A minibinder for a bacterial heavy-metal-associated domain

The target was a bacterial heavy-metal-associated domain-containing protein.

Target sequence: MTTTTLNVPDISCGHCKSSIEGAVSELSGVDKVEVHIDAKTVELSFDDSALSMDTIVEAIEGQGYEVAAS

Starting binder sequence: NNQARRELARYLYRLAVDMRDRLVRIAGESPRLQQIIDTLDRQIEKVKSARSIRELRTLERILRRVLDRAIREAQ

Modelled complex:
């Protein structure tokens, strides 16, 4: 299990939170996803043997949000 | 520089608006299609506000993922 936090500077509202959490939670292997609107972050726990970080990033980008490199 | 930026912005704008208009015609009360329309509206605003080619290339990558999603949801 891998626990990490992604920076997503475009997060601004509850709608952003719902869209991102919905898309990521549909991925097999995700244990936890939580968007923190004020911090503009996505907190994740996932099984990195079943699911890659790239797939999670692609799901977030498919909702229209840039994931910051650092 | 400025001309290349405007050309890329115009291109991305047309792509996003074209897909948005297609989805509006078929969405009815579909929450999934409506969410994609809202997402495209945000991308259109970001394209209009972009100040550099680098910003627009990032928006192009993101827009292509949104368009792929839109095609799957529209059938």
């Amino acid at each position: 299990m891998t626990t990490t936090t992604l920076n997503v500077p475009d997060i601004s509202c509850g709608h952003c939170k719902s869209s991102i959490e919905g898309a990521v939670s549909e991925l097999s292997g995700v244990d936890k996803v939580e968007v923190h609107i004020d911090a503009k972050t996505v907190e994740l726990s996932f099984d990195d043997s079943a699911l890659s970080m790239d797939t999670i990033v692609e799901a977030i980008e498919g909702q229209g949000y840039e994931v910051a490199a650092s | 520089n400025n001309q290349a930026r405007r050309e890329l912005a115009r291109y991305l704008y047309r792509l996003a608006v074209d897909m948005r208009d297609r989805l509006v015609r078929i969405a009815g009360e579909s929450p999934r299609l409506q969410q994609i329309i809202d997402t495209l509206d945000r991308q259109i605003e970001k394209v209009k506000s972009a100040r550099s080619i680098r910003e627009l290339r990032t928006l192009e990558r993101i827009l292509r993922r949104v368009l792929d999603r839109a095609i799957r949801e529209a059938q």

All structures and outcomes were computed rather than measured, so every effect on binding is a prediction.

Through K46W+V66K the starting binder was modified, and its predicted affinity fell sharply. Binder K46, on helix 2, had formed a salt bridge with target D10, while binder V66, on helix 3, had grazed target E61, G62 and G64. The variant could not be placed reliably on the target. Either losing the charge pair or crowding a lysine against the glycines may have been responsible. The starting design remained the current lead.

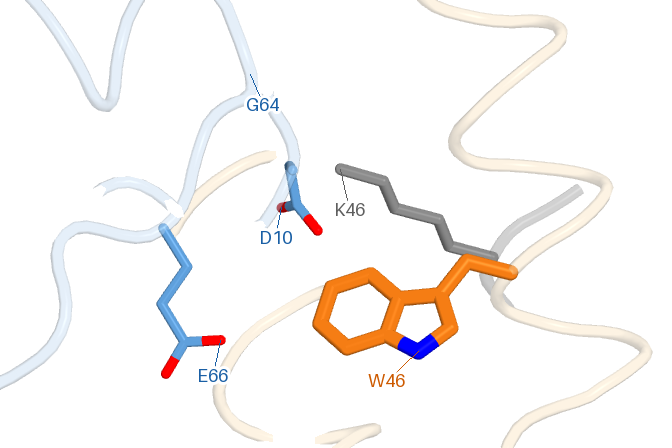
Binder K46W is overlaid on the earlier pose near target D10, G64 and E66, with the old side chain gray, the new one orange and target residues blue. The close-ups each come from a single predicted structure, whose polar contacts are dashed; a bond that most other predictions lack is treated as absent in the text.

Consider R42Y+Q43V, which greatly worsened predicted binding. On binder helix 2, R42 had hydrogen-bonded to the backbone of target Q63 and to target Y65, against which it also rested, and binder Q43 had bonded to the backbone of target G64. No dependable binding mode emerged. Valine has no side-chain hydrogen-bonding group and tyrosine lacks arginine's flexibility, so either replacement could have disrupted this polar network.

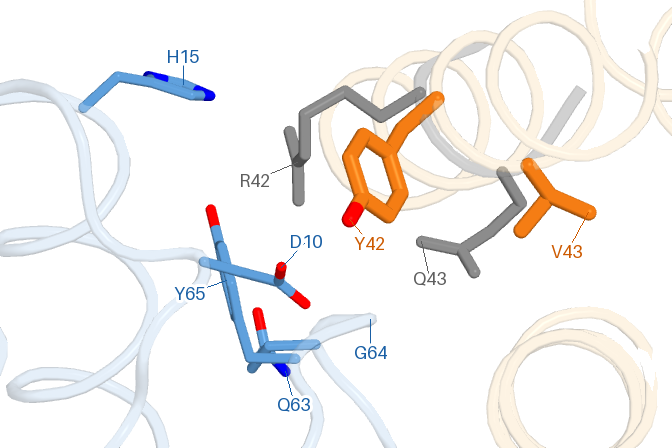
Binder R42Y+Q43V is overlaid on the earlier pose beside target Q63, G64 and Y65.

In terms of predicted binding, R42N+R65H was neither a gain nor a loss relative to the current lead. Binder N42 kept none of the arginine's contacts. On binder helix 3, H65 still lay against target E58 and E61, but a hydrogen bond to E61 took the place of the salt bridges. Neither arginine therefore seemed indispensable, although the variant was not carried forward.

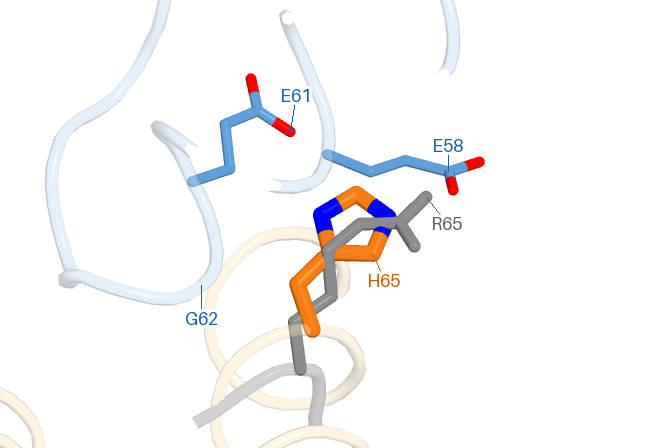
Binder R65H is shown with target E58, E61 and G62.

As a result of R42P+Q43R+K46R+R69K, predicted affinity decreased steeply. Binder R42, Q43 and K46 had engaged target D10 and the stretch from Q63 to Y65, and binder R69, on helix 3, had covered target G62 and hydrogen-bonded to its backbone. The new contacts were too uncertain to describe. Proline tends to disrupt a helix and was a natural suspect, but its effect was not isolated.

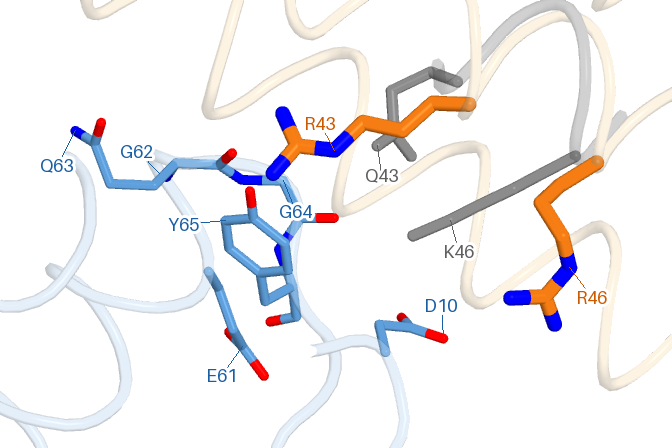
Binder K46R and Q43R are overlaid on the earlier pose near target D10 and E61 through Y65.

Were the binder to take on A4E+V66I, the predicted result would be an improvement in binding. Binder position 4, on helix 1, made no lasting contact in either form. Where valine had only brushed the target, binder I66 settled against target G62, although binder R42 stopped resting on target Y65. Glycine leaves the backbone exposed, and the slightly larger isoleucine plausibly filled the space above it. Both replacements entered the current lead, with their separate contributions unknown.

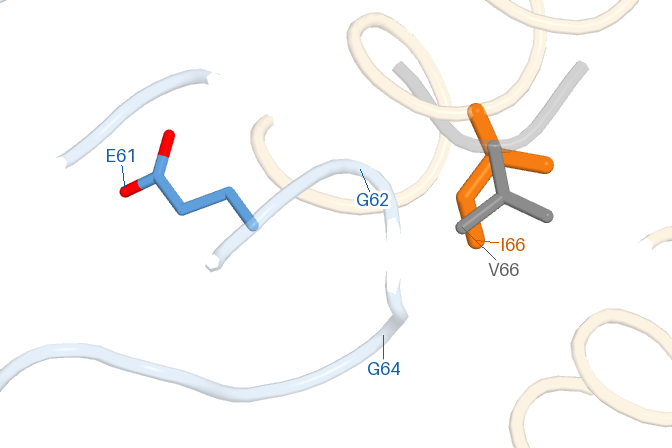
Binder V66I is shown with target E61, G62 and G64.

Variant R32K+Q35N+Q43L+I71E behaved in the predictions as a compromised binder. On binder helix 2, K32 lost a faint contact with target E26, the shorter N35 merely skimmed target Q63 instead of hydrogen-bonding to it, and L43 gave up both the backbone bond and the packing at target G64. Binder position 71, on helix 3, stayed out of contact. The lost hydrogen bonds offered the likeliest explanation.

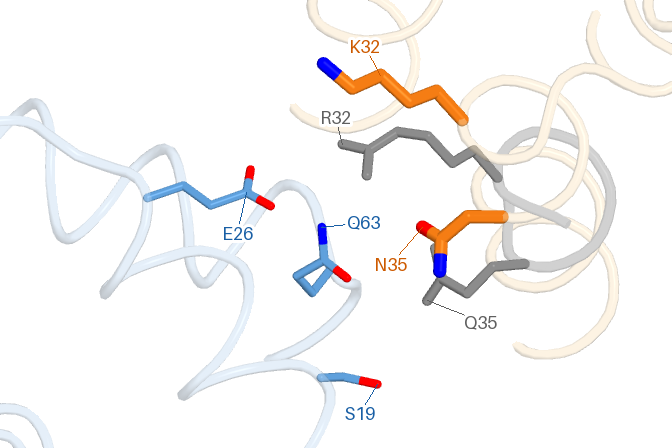
Binder Q35N and R32K are shown with target S19, E26 and Q63.

It was through K46R+R54E that the current lead was next modified, and its computed affinity fell. Binder R46 kept the salt bridge to target D10 and also bonded to the backbone of target G64, while binder position 54, on helix 3, had no stable partner before or after. These contacts did not explain the loss. An added negative charge near an acidic target may have contributed.

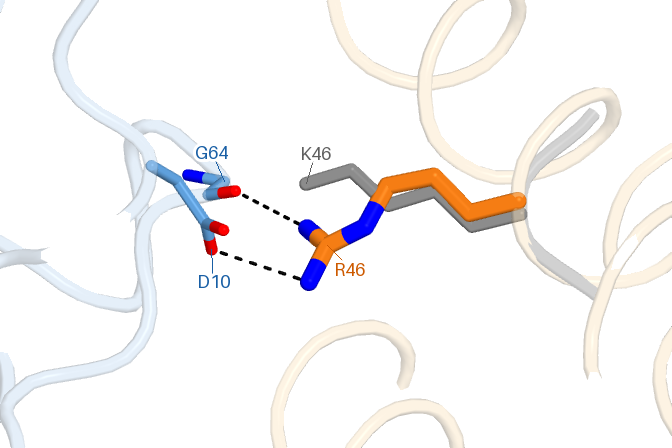
Binder K46R is shown with target D10 and G64.

Consider R42K+K46E, which was predicted to worsen binding severely. Binder R42 had hydrogen-bonded to target Y65 and the Q63 backbone, and binder K46 had paired with target D10. The variant found no convincing position on the target. Because asparagine had been tolerated at position 42, repulsion between the new glutamate and D10 was an appealing explanation, though an unproven one.

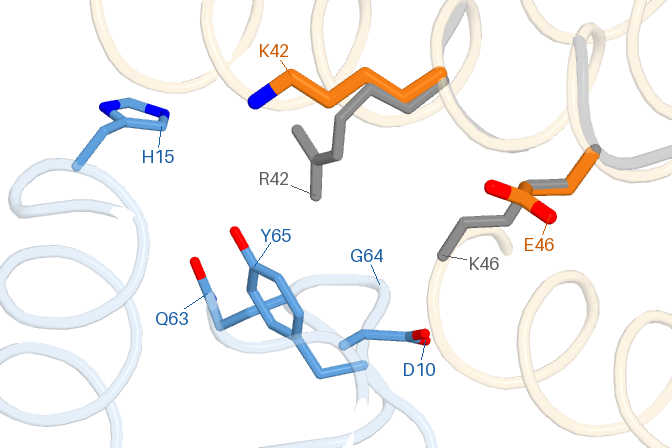
Binder R42K+K46E is overlaid on the earlier pose near target D10, Q63 and Y65.

In terms of predicted binding, R22A+P31V was an improvement over the current lead, and both replacements were kept. Neither binder position 22, on helix 1, nor position 31, on helix 2, touched the target consistently before or after, so the contacts gave no explanation. Alanine favors helices and valine restores the backbone NH that proline lacks, which might have steadied the binder's own fold.

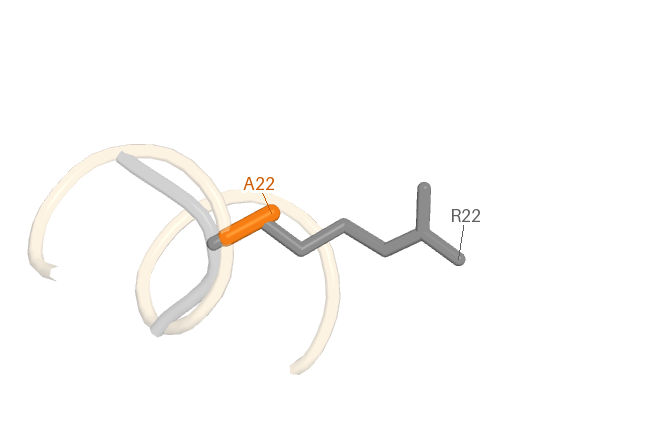
Binder R22A is shown with no target residue close enough to draw.

As a result of R57E+R65A+D68R, all on binder helix 3, modeled affinity increased. Binder A65 gave up the arginine's salt bridges to target E58 and E61 but stayed against E61. About a turn along the helix, binder R68 lay against target E58 and formed a salt bridge with it, where the aspartate had made no stable contact. Binder position 57 remained unengaged. Elsewhere, binder R69 gained packing against target G62, and binder K46 lost a backbone hydrogen bond to target G64. The pairing with E58 had in effect moved along the helix, and removing an acid near that glutamate may also have helped. This variant became the current lead.

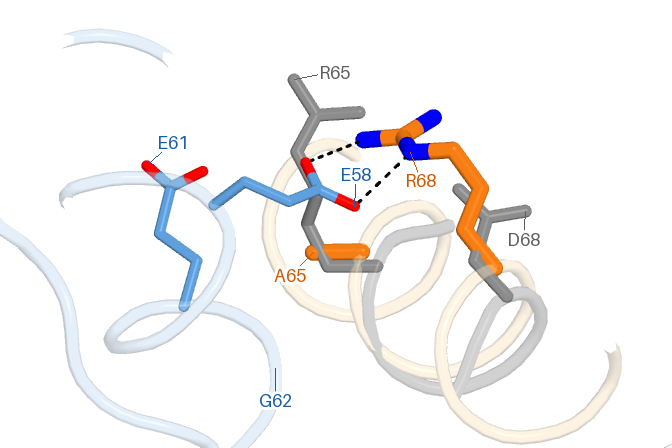
Binder R65A and D68R are shown with target E58, E61 and G62.

Were the binder to take on R32K+E60R, the expected result would be essentially no change in binding. Binder R32 had by then formed a salt bridge with target E26, which lysine did not maintain, and binder position 60, on helix 3, had no partner either way. The bridge apparently mattered little, unless the charge reversal offset its loss. The current lead was retained.

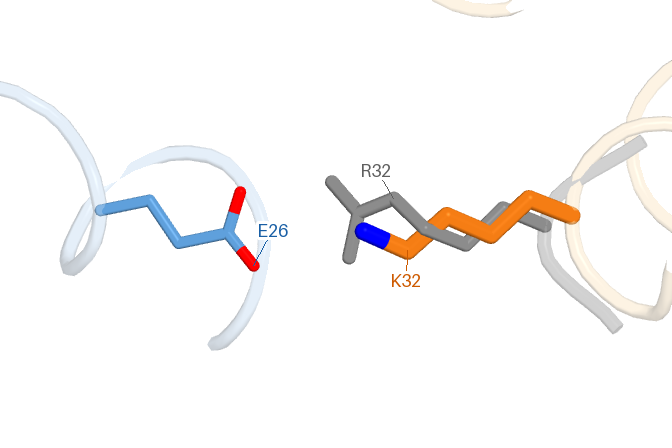
Binder R32K is shown with target E26.

Variant Q3R+M19A+S49A+A65S behaved as a poorer binder in the calculations. Binder S65 stayed against target E61 and added hydrogen bonds to target E58 and E61. Binder positions 3 and 19, on helix 1, and 49, on helix 2, remained out of contact. The interface thus showed no obvious cause. Shortening the methionine might have loosened the helical bundle, or the serine's bonds might not have repaid the cost of shedding water.

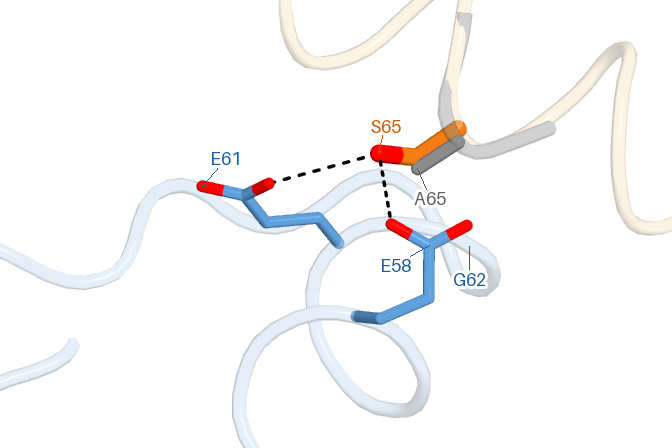
Binder A65S is shown with target E58, E61 and G62.

Through I66H+R69T the binder was modified on helix 3, and its predicted affinity dropped steeply. Both original residues had rested on target G62, with R69 also bonding to its backbone, and no trustworthy complex was obtained without them. Histidine is more polar than isoleucine and threonine much shorter than arginine, so the pair probably made a poor cover for this glycine.

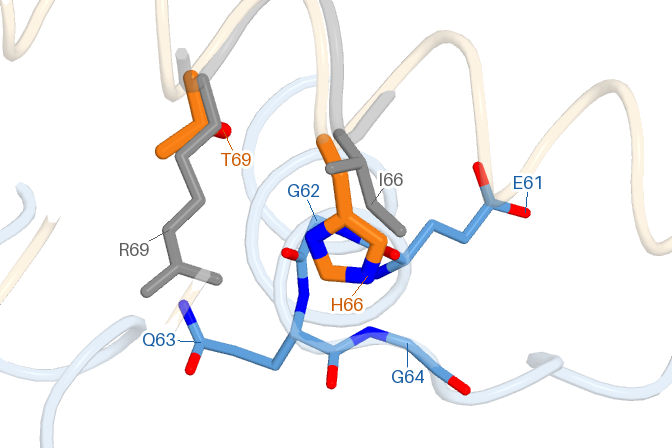
Binder I66H+R69T is overlaid on the earlier pose beside target E61 through G64.

Consider N1S+Q3M+E29D+I36V, which improved predicted binding and became the current lead. Binder positions 1 and 29 lay in loops, 3 on helix 1 and 36 on helix 2, and none held a lasting target contact in either form. The visible gain came elsewhere, as binder R72 on helix 3 formed a salt bridge with target E58. A small adjustment of the bundle may have allowed this, but no single replacement could be credited.

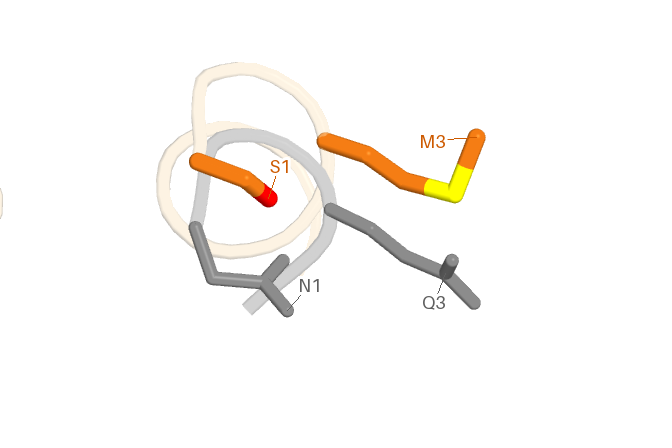
Binder N1S and Q3M are shown with no target residue near enough to draw.

In terms of predicted binding, R42S+T58Y+R61N+R69T was a long step backward from the current lead. Binder R42 and R69 had bonded to the backbones of target Q63 and G62, respectively. On helix 3, binder T58 had leaned on target E66, and binder R61 had packed and formed a salt bridge with target E61. The variant's placement was unresolved. Stripping several arginines from a face that met acidic residues was probably costly, and the bulky tyrosine may have added strain.

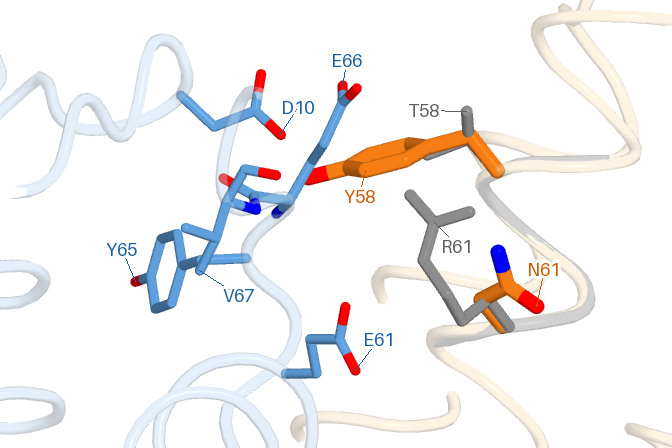
Binder R61N and T58Y are overlaid on the earlier pose near target E61, Y65 and E66.

As a result of R32K+A65G+I66K, computed affinity decreased greatly, and the binder sat differently on the target. Binder K32 lost the bridge to target E26, and binder G65 only brushed target E61 through G64, where alanine had rested on E61. Binder K66 left target G62, paired with target D10, and lay against target G64 while bonding to its backbone. These new contacts evidently did not make up for the original fit. Glycine may also have weakened helix 3, but both variants with lysine at position 66 had fared very badly, suggesting that the site suited a nonpolar residue.

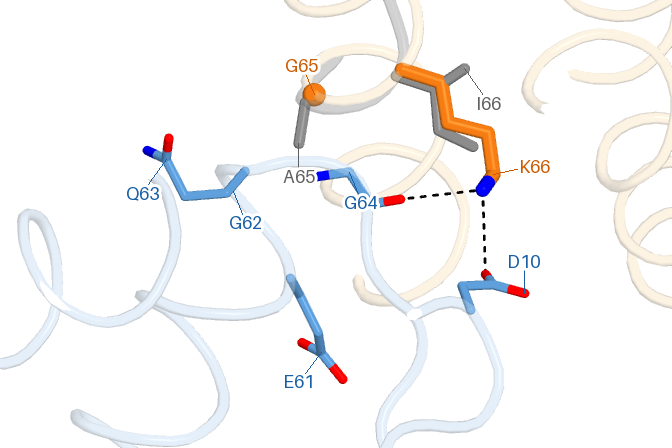
Binder A65G and I66K are shown near target D10 and E61 through G64, with the old binder overlaid on the new pose.

Were the binder to take on R42Q+I66H, the predicted result would be a large loss of binding. Binder R42 had bonded to the backbone of target Q63 and binder I66 had covered target G62, and their successors gave no credible complex. Histidine at position 66 had now twice accompanied a severe decline. That pointed to the loss of isoleucine, although histidine was never tried alone.

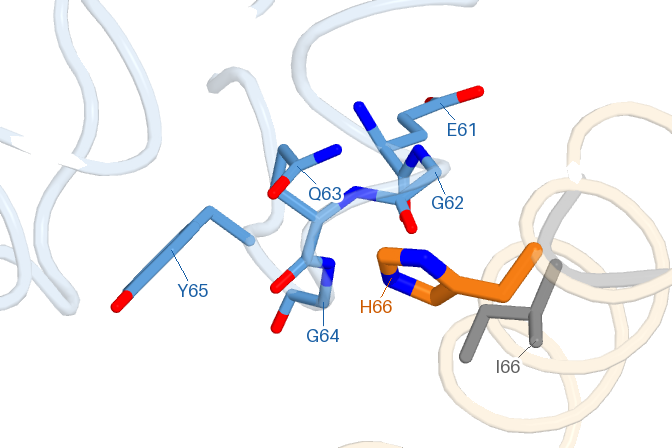
Binder I66H is overlaid on the earlier pose beside target E61 through Y65.

Variant R61D+R68S behaved in the predictions as a severely compromised binder. Binder R61 and R68 had lain against target E61 and E58, respectively, and formed salt bridges with them. The variant had no well-defined place on the target. Aspartate would be expected to repel E61, and serine has neither the charge nor the length to replace arginine at E58.

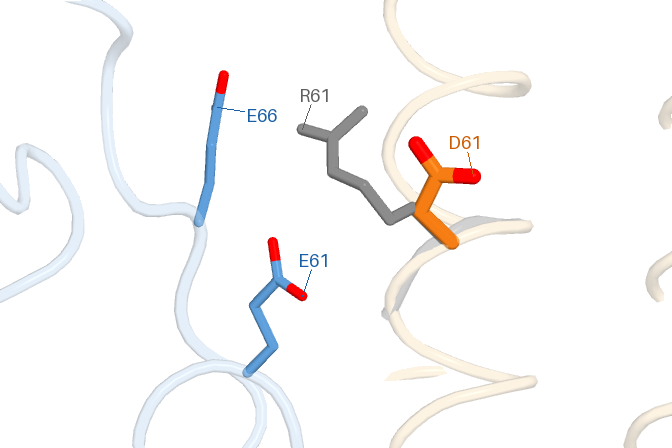
Binder R61D is overlaid on the earlier pose near target E61 and E66.

The best design overall therefore combined A4E+V66I, R22A+P31V, R57E+R65A+D68R and N1S+Q3M+E29D+I36V. It was predicted to bind far better than the starting design, and its interface was modeled with confidence.

Final binder sequence: SNMERRELARYLYRLAVDMRDALVRIAGDSVRLQQVIDTLDRQIEKVKSARSIRELETLERILRAILRRAIREAQ

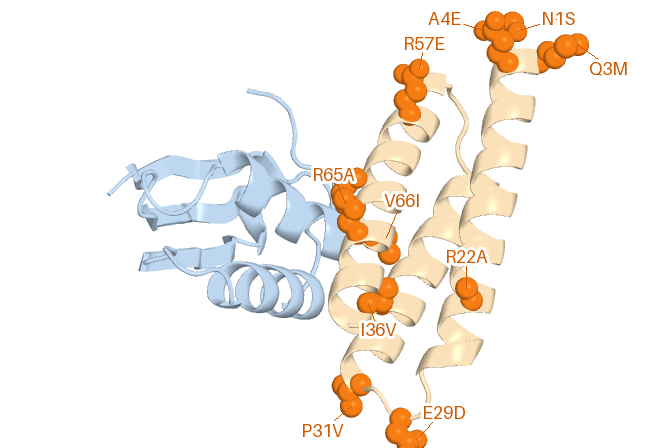
The whole final complex is shown with the target pale blue, the binder pale orange and the side chains that differ from the start as orange spheres.

The predictions favored a compact nonpolar center surrounded by positive charge, mostly on binder helix 3. At the center, binder I66 covered target G62, binder I62 lay across target G64, Y65 and E66, and the small binder A65 rested on target E61. Binder T39 and T58 added packing against target Q63 and E66, respectively. Around them, long basic side chains met the target's acids: binder K46 paired with D10, R54 with E66, R61 with E61, and R68 and R72 with E58. Binder R69 and R42 reached the target backbone at G62 and Q63. Binder R42, like binder R32 opposite target E26, could be replaced without evident cost in one combination.

The predictions disfavored variants that put lysine or histidine at binder position 66, placed acids at 46, 54 or 61, removed the arginine at 68 or 69, replaced Q43, or introduced proline within helix 2. Because replacements always came in groups, each of these preferences was an inference. Extra hydrogen bonds did not guarantee better predicted binding, and some gains came from positions that made no steady contact, so the predictions also favored attention to the binder away from its interface.